# Editing a minibinder against a bacterial DUF3830 protein

The surface that this binder covered on its target, a bacterial DUF3830 domain-containing protein, was made largely of loops, with a few strand residues alongside. It offered nonpolar side chains interspersed with polar and charged groups. The binder was a 69-residue miniprotein built from helices and a pair of strands.

Target sequence: MPKLIRIELAKRGVACTAELLEKEAPRTSAAVWEALAGGPQGGDAQHAKYARNEVYTIVPRFGPRIGQENPTVTPIPGDVCYFDFHGGMLDAAFKDDQGIDADQGGIDLAIFYGRNNLLLNGDVGWVPGNVFATIVDGLDAIATACHDVWRSGSVGERLVYSRVE

Starting binder sequence: MRYSREEKKRIFEDFLRRNGIPLRYRERKAGRSYTFDQQELAALEEFRKSIGMSPEEFADLLFEIAEEQ

Modelled complex:
């Protein structure tokens, strides 16, 4: 039985369902699943700069340190990625406007909703992401909403992950 | 010296050929997932900086070149 997560833009009221890639990313999918055991995890939604089709949020660190697992620098529509940013990397890829101490680091959970993504940060260089889930339902709707985050802004918008049990 | 977009694309294509970077990929349902080893990633970033491409312009050209193969 596959493990499913719900991913929602809460202000816009749009959600999708993703399947955890337990075979390809066993450590990452397990860490995320366990982090959701006590309820939803999320934060302020942000759209990536550098013209990527990506909406993400950064949450406090959870679980063990996981290196690269099922990594990509070219995520495709429906990819759900995990990034573990330790303190030395956050100044370039993470902003402290969400109240997370950059020196302590954080976990970036991101969805990719469109084509032609390159995970290259102009300040840090290559930032591979662990693909730990794939959107299996509601991609078109969430992609439209994510694009609207780019066009209309993210003020008050939250990106929320939860178990579908 | 400034390069036009088409000149940058040709220089980029020449760079990929000379450095043996074949833009390997796996076909997936929603598109192609490209793979690079660490030496290829380092060479790509060094190249981008050497001719002054932004990450955005670099991505545009890279995917355009990849689509043509």
């Amino acid at each position: 039985m596959p493990k499913l997560i719900r991913i929602e833009l809460a202000k816009r009221g749009v959600a999708c369902t993703a399947e955890l890639l337990e075979k390809e990313a066993p450590r990452t999918s397990a860490a995320v699943w366990e982090a959701l055991a006590g309820g939803p995890q999320g934060g302020d939604a942000q759209h990536a700069k550098y013209a990527r089709n990506e909406v993400y949020t950064i949450v406090p660190r959870f679980g063990p340190r996981i290196g690269q697992e099922n990594p990509t620098v070219t995520p495709i529509p429906g990819d759900v990625c995990y990034f573990d940013f330790h303190g030395g990397m956050l100044d370039a890829a993470f902003k402290d406007d969400q109240g997370i101490d950059a020196d302590q680091g954080g976990i970036d959970l991101a969805i990719f909703y469109g084509r032609n993504n390159l995970l290259l940060n102009g300040d840090v260089g290559w930032v591979p992401g662990n693909v730990f889930a794939t959107i299996v339902d509601g991609l078109d709707a969430i992609a439209t909403a994510c694009h609207d985050v780019w066009r209309s802004g993210s003020v008050g918008e939250r990106l929320v992950y939860s178990r579908v049990e | 010296m400034r390069y036009s977009r088409e000149e940058k694309k040709r220089i980029f294509e020449d760079f990929l050929r000379r450095n043996g970077i074949p833009l390997r990929y796996r076909e997936r349902k929603a598109g192609r997932s490209y793979t690079f080893d660490q030496q290829e990633l380092a060479a790509l970033e060094e190249f981008r900086k050497s001719i002054g491409m932004s990450p955005e312009e670099f991505a545009d050209l890279l995917f355009e070149i990849a689509e043509e193969q």

In the starting model, the binder's strands and nearby loops lay against target V73, T74, I76, P77 and D79. Its second helix met target W126, while its third helix covered target N116, N117, L118 and L120 and reached A51. Every structure and every effect on binding described here was predicted by computer, not measured.

## Round 1: R48V

R48V put a short, branched side chain in the binder's second helix, where arginine had only grazed target L120 and G122. The result was a large predicted loss. V48 made no stable contact, and three other binder residues lost their packing: Y34 against target T74, F36 against V73 and P55 against L120. The arginine may have helped position the binder despite touching little itself.

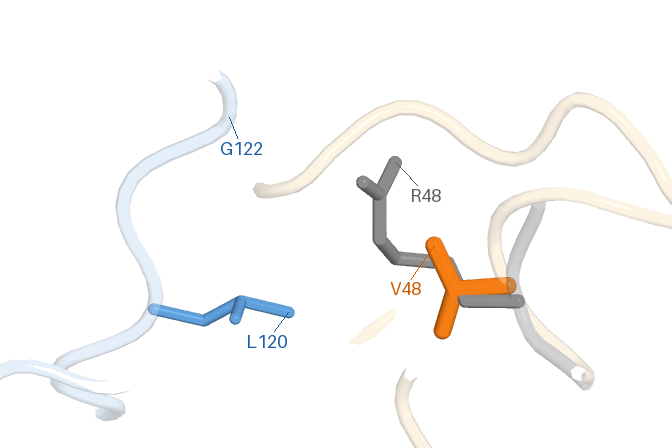
R48V is shown with the old side chain in gray, the new one in orange and target L120 and G122 in blue. Throughout, dashed lines are the polar contacts of just the one model drawn; the text counts only contacts that most of the models share.

## Round 2: R28V + A30T + E56T + L62F

Binder R28, in the first strand, had packed against target I76 and formed a salt bridge with D79, while loop residue A30 touched P77. In the third helix, E56 and L62 had rested on target A51 and L118. Editing all four gave a predicted loss. T30 kept the P77 contact, but V28, T56 and F62 only brushed the target. The missing salt bridge and looser packing were both plausible causes.

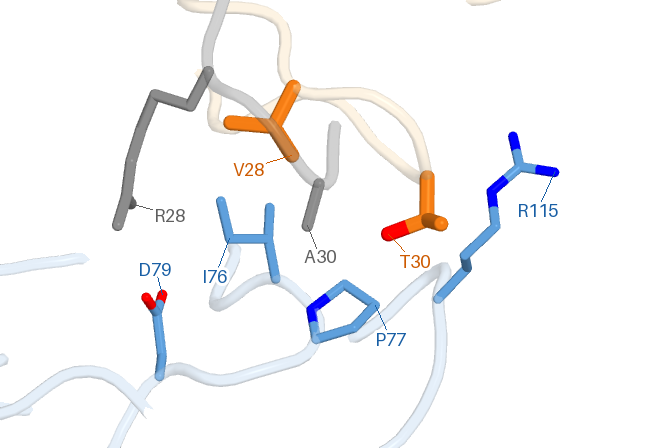
A30T and R28V are shown with target I76, P77, D79 and R115.

## Round 3: F63M

Binder F63, in the third helix, had nestled against target T74, N116, N117 and L118. Exchanging it for methionine brought a large predicted loss, and the binder could no longer be placed with confidence. Since methionine is also nonpolar, this site probably depended on the shape of the flat, rigid ring as well as its hydrophobicity.

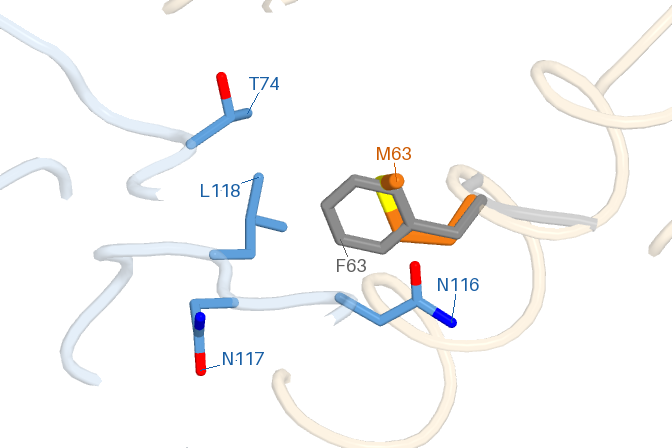
F63M is laid onto the earlier design's pose beside target T74, N116, N117 and L118.

## Round 4: E40D + P55E + F58M + F63E

E40, in the binder's second helix, had no lasting target contact. In the third helix, P55 had touched target L120, F58 had touched L118, L120 and W126, and F63 had filled its site beside L118. A large predicted loss followed, with no reliable binding arrangement. Placing charges at two nonpolar contact positions was a likely cause, although the four edits could not be separated.

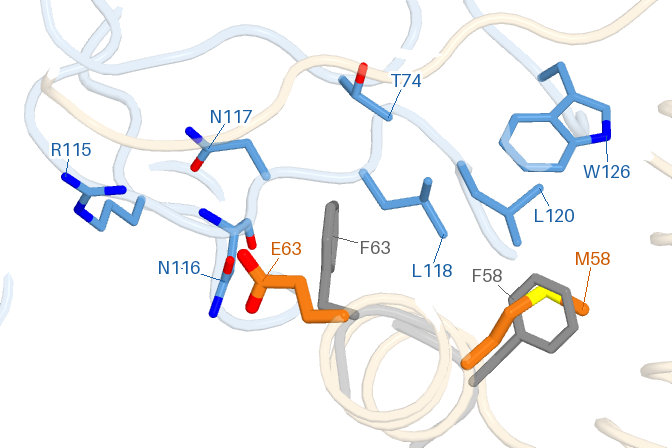
F63E and F58M are overlaid on the earlier pose, with target residues including T74, L118, L120 and W126.

## Round 5: L41N

L41N introduced a polar amide into the binder's second helix, where leucine had packed against target W126 and shared a backbone hydrogen bond with it. The predicted loss was large, and the binder's placement became uncertain. Asparagine can make the same backbone bond, so the likelier deficit was nonpolar surface against the tryptophan ring.

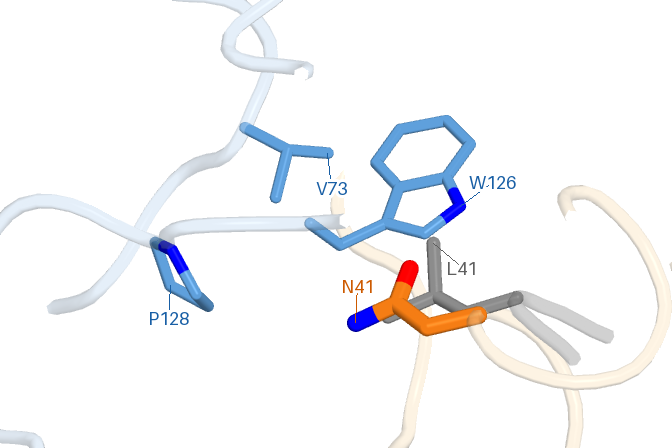
L41N is shown with target V73, W126 and P128.

## Round 6: R28V + A59I

Binder R28 had engaged target I76 and D79, and A59, in the third helix, had sat against target L118. Giving both positions branched, nonpolar side chains produced a large predicted loss. No dependable complex emerged. Valine could not supply the salt bridge, and isoleucine may have crowded a spot where alanine let the helix approach closely.

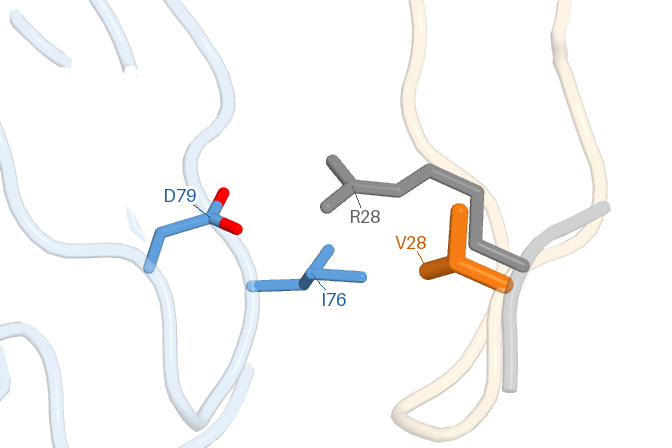
R28V is laid onto the earlier pose beside target I76 and D79.

## Round 7: L44Y + E45K

These neighbours in the binder's second helix both faced target W126: L44 had packed against it, while E45 had lightly touched it, L120 and G125. The pair of edits led to a large predicted loss and left the binding geometry unresolved. Either the bulkier ring or the reversed charge could have disturbed the fit around the tryptophan.

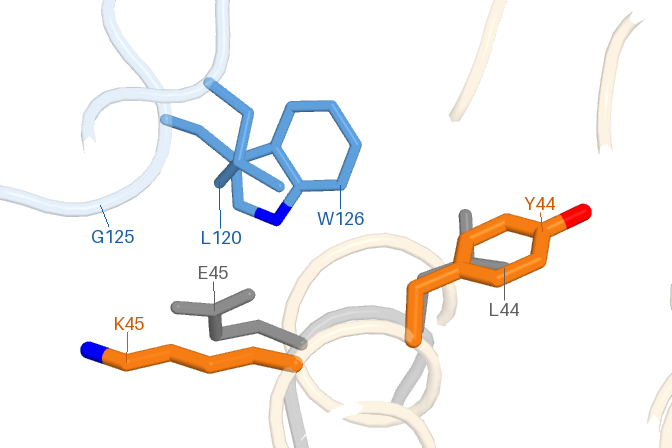
E45K and L44Y are shown with target L120, G125 and W126.

## Round 8: F36Q + L41Y + A59P + F63Y

Binder loop residue F36 had contacted target V73, L41 had contacted W126, and A59 and F63 had shared L118. Changing all four caused a large predicted loss, with no trustworthy pose to inspect. Proline tends to disrupt a helix, glutamine removed a nonpolar ring, and each tyrosine added bulk and a hydroxyl. Any of these might have contributed.

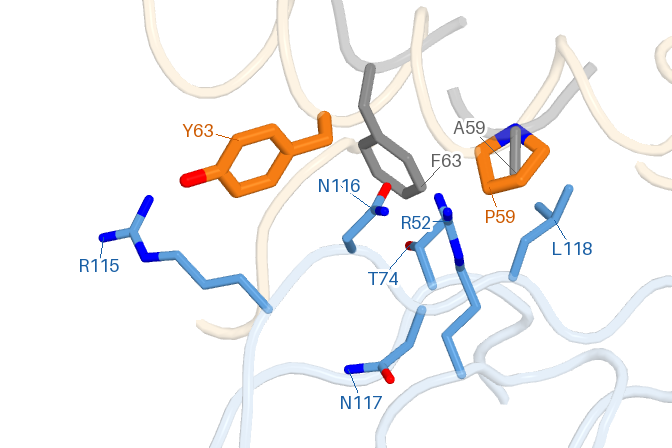
F63Y and A59P are shown with target R52, T74 and R115 through L118.

## Round 9: R28M + L41Y

R28M removed the binder charge that had paired with target D79, and L41Y enlarged the side chain lying against target W126. Together they gave a large predicted loss. The binder had no well-defined placement, so a lost salt bridge and crowding near the tryptophan remained conjectures. The starting sequence was still the best design so far.

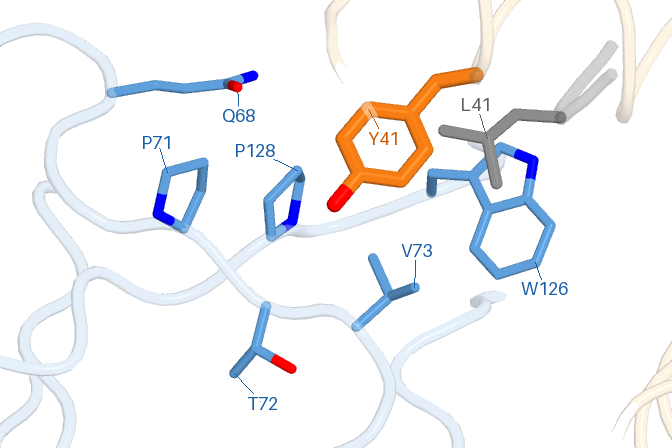
L41Y is shown among target residues including V73, W126 and P128.

## Round 10: S33R

S33, in the binder's second strand, had only skimmed target T72, T74 and I76. Replacing it with arginine yielded a predicted gain. R33 packed against target I76 and formed a salt bridge with D79, suggesting that its length and positive charge suited an acidic group that serine had not engaged. The edit was carried forward.

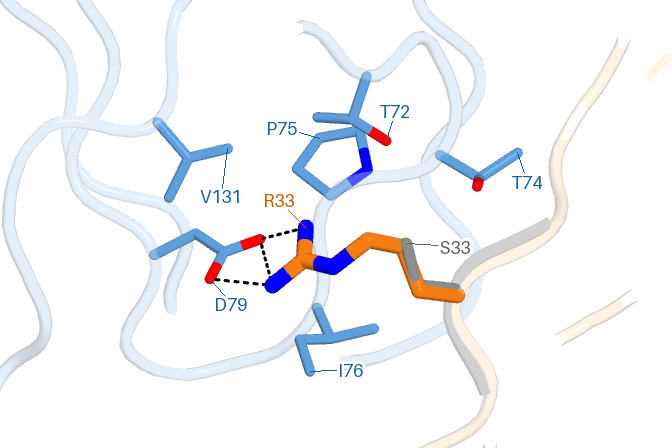
S33R is shown among target residues including T72, T74, I76 and D79.

## Round 11: A30H + E45D + P55V + L61I

Binder A30 had touched target P77, P55 had touched L120, and E45 had grazed L120, G125 and W126. L61, in the third helix, had no consistent target contact. The combination gave a predicted gain and became the best design so far.

H30 reached target L139 as well as P77, and D45 packed against L120 and W126. V55 retained L120, I61 stayed off the interface, and binder R33 lost its packing against I76. The added contacts at positions 30 and 45 may have helped, but no edit was tested alone.

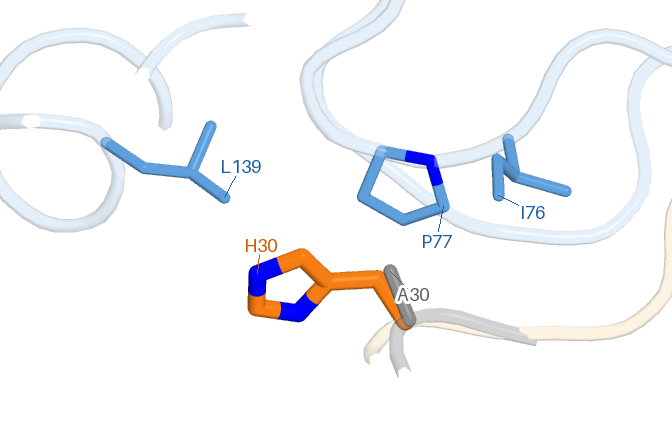
A30H is shown with target I76, P77 and L139.

## Round 12: F63L

F63L substituted leucine for the binder ring that spanned target T74, N116, N117 and L118. This was a large predicted loss. L63 kept the two asparagines but lost T74 and L118, and binder D45 no longer packed against L120. As with methionine, a nonpolar side chain apparently could not stand in for the ring's breadth.

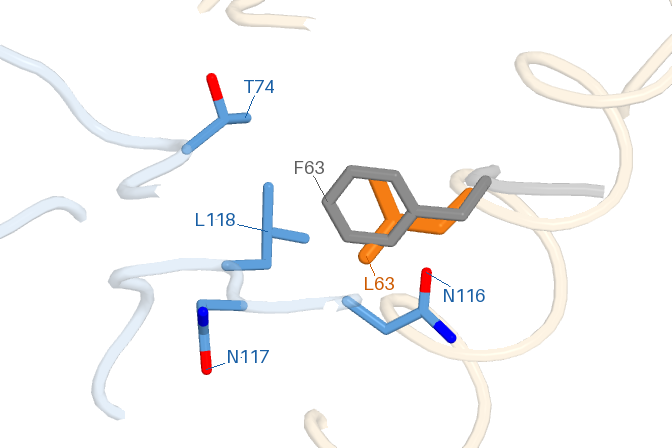
F63L is shown with target T74, N116, N117 and L118.

## Round 13: L62F

Binder L62 had packed against target L118 from the third helix. With phenylalanine there, predicted binding was essentially unchanged. F62 kept the same partner, and binder R33 regained its contact with I76. The position seemed to tolerate a larger nonpolar group without benefiting, which hinted that the loss in round 2 involved the other edits. Leucine was retained.

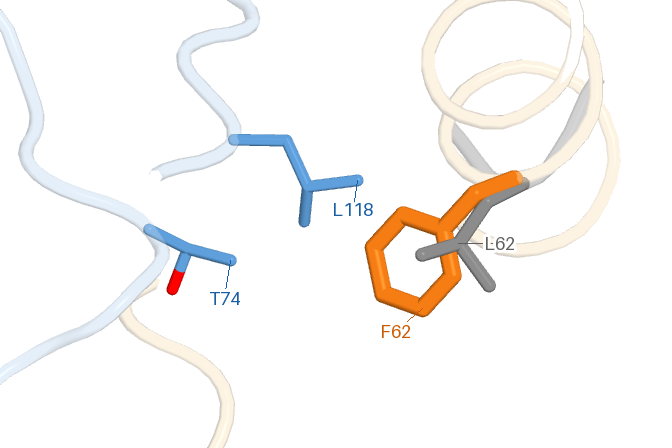
L62F is shown with target T74 and L118.

## Round 14: L23F + R33Y

L23 lay in a binder loop without a stable target contact, while R33 now touched target T72 and paired with D79. The two edits brought a predicted gain, and both were carried forward. Y33 packed against target T72, I76 and D79 and hydrogen-bonded to D79, although binder F36 lost its packing against V73. Tyrosine's combination of ring and hydroxyl offered a likely explanation, but F23, still off the interface, could have acted indirectly.

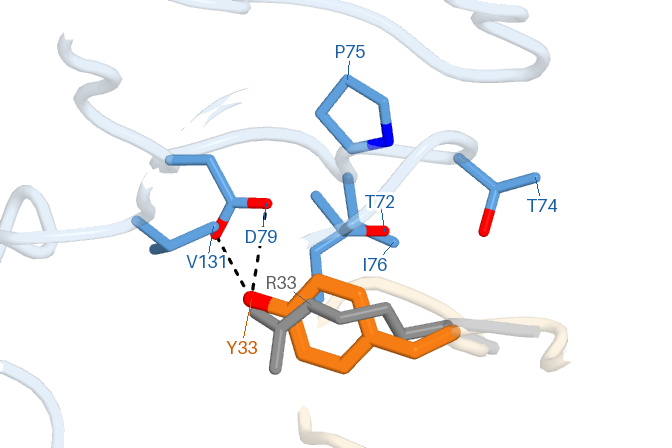
R33Y is shown among target residues including T72, I76 and D79.

## Round 15: Y33H

Y33H placed a smaller polar ring where the binder's tyrosine had met target T72, I76 and D79. Predicted binding stayed about level. H33 packed only against I76 but preserved the hydrogen bond to D79, so those two interactions may have been sufficient. The best design so far kept its tyrosine.

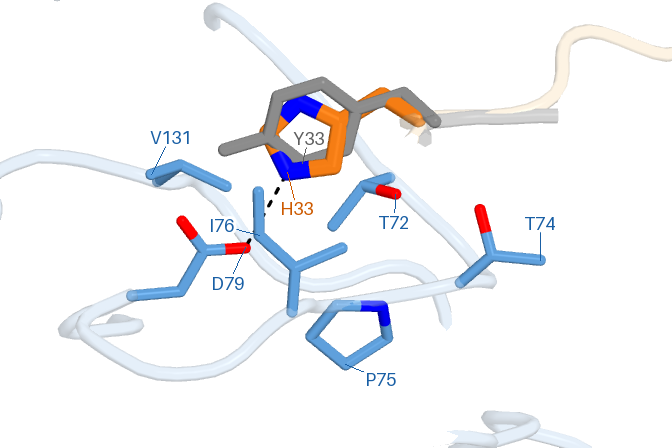
Y33H is shown among target residues including T72, I76 and D79.

## Round 16: H30I + L44M

Binder H30 had lain against target P77 and L139, whereas L44 by now only brushed W126. Editing both resulted in a large predicted loss. I30 held P77 but not L139, and M44 made no persistent contact. Thinner packing at two separate sites may have been responsible, though these modest changes did not fully explain the size of the loss.

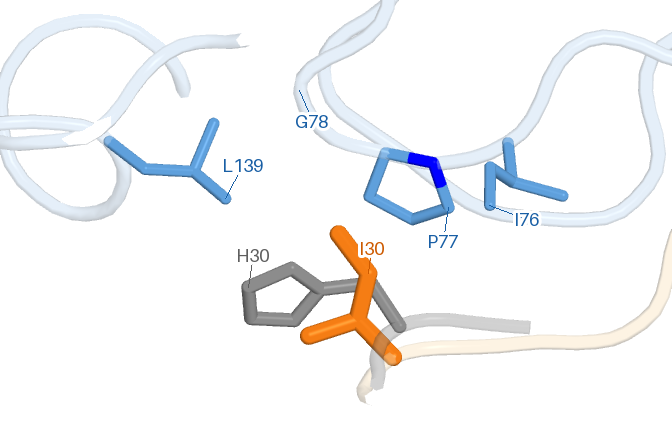
H30I is shown with target I76, P77, G78 and L139.

## Round 17: Y33F + L44I + F58I + E67R

Binder Y33 had hydrogen-bonded to target D79, L44 had grazed W126, and F58 had covered L118 and L120. E67, in the third helix, had formed a salt bridge with target R115. The four edits amounted to a large predicted loss.

F33 packed only against target T72, I58 only against L118, and R67 merely brushed N116. Binder Y34 and L62 also lost their packing. In return, I44 packed against target W126, binder R28 regained a salt bridge with D79, and H30 hydrogen-bonded to the backbone of target I135. These additions apparently could not offset the combined removal of a hydroxyl, a ring and a complementary charge.

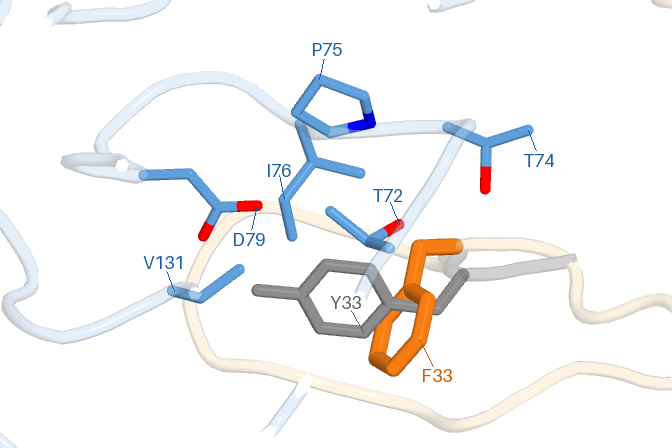
Y33F is shown among target residues including T72, I76 and D79.

## Round 18: R32Y + L41M + E56Q + A59K

R32, in the binder's second strand, had lightly touched target T74 and I76. Binder L41, E56 and A59 had packed against target W126, A51 and L118, respectively. The outcome was a large predicted loss.

Y32 remained peripheral, M41 kept its W126 interactions and added V73, and K59 kept L118 while hydrogen-bonding to the backbone of target N116. Q56 loosened from A51, and binder D45 lost its packing against L120. With contacts both added and removed, the interface offered no clear explanation.

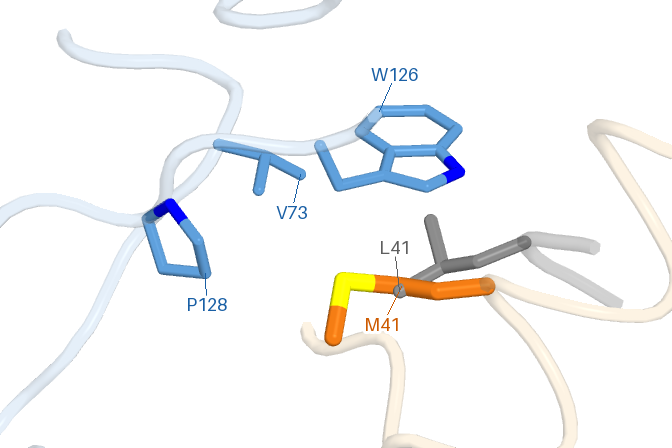
L41M is shown with target V73, W126 and P128.

## Round 19: A59L + F63I

Binder A59 and F63, one helical turn apart, had both touched target L118, with the ring also reaching T74, N116 and N117. Enlarging the first and shrinking the second gave a large predicted loss, and the binder could not be positioned reliably. Removal of the ring was a plausible cause, given the single edits at position 63, and leucine may have added crowding.

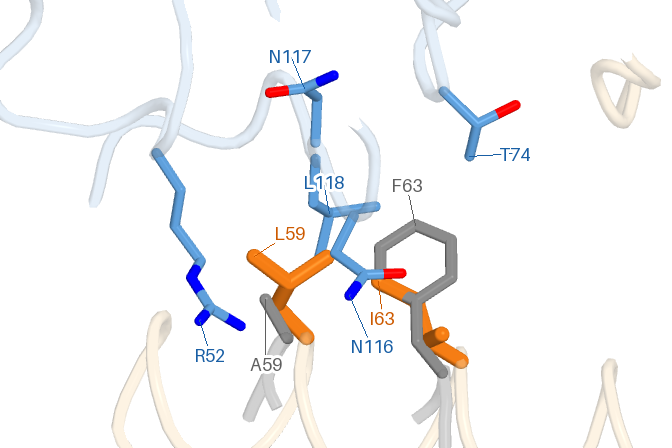
A59L and F63I are shown with target R52, T74, N116, N117 and L118.

## The final design: L23F + A30H + S33Y + E45D + P55V + L61I

The best design overall came from round 14. It showed a large predicted gain over the start, and its interface was modelled with confidence.

Final binder sequence: MRYSREEKKRIFEDFLRRNGIPFRYRERKHGRYYTFDQQELAALDEFRKSIGMSVEEFADILFEIAEEQ

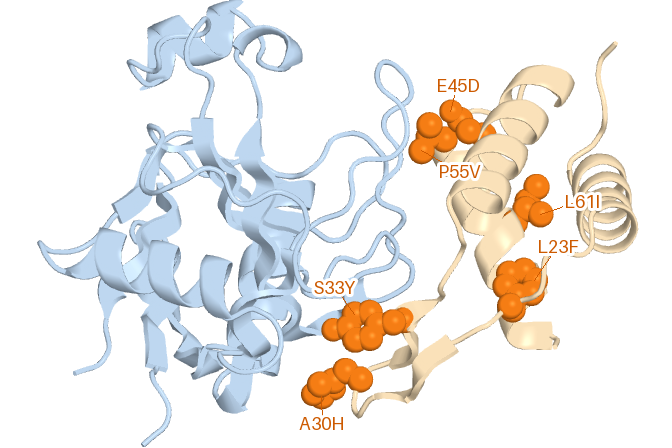
The final complex is shown with the target in pale blue, the binder in pale orange and the side chains that differ from the start as orange spheres.

## What this target wants from a binder

The predictions favored a nonpolar helical face over target L118 and L120. The clearest preference was for phenylalanine at binder position 63, spanning target T74 and N116 through L118. Binder V55, F58, A59 and L62 completed that face, flanked by E56 against target A51 and E67 paired with target R115. Position 62 accepted leucine or phenylalanine. Every replacement of F58 or A59 accompanied a predicted loss, though always alongside other edits.

Near target I76 and D79, the predictions favored a side chain at binder position 33 that could both pack and donate a hydrogen bond, with tyrosine and histidine performing similarly. Around it, binder R28 met target I76, H30 covered P77 and L139, and Y34 held T74 through packing and a backbone hydrogen bond. At target W126, the favored partner was the nonpolar binder L41, with D45 nearby against target L120.

The single edits argued against methionine or leucine at binder position 63, asparagine at 41 and valine at 48, where even a residue with little direct contact mattered in the models. The combined edits suggested, less firmly, avoiding new charges on the nonpolar helical face, extra bulk at position 59 and the removal of polar partners for target D79 and R115.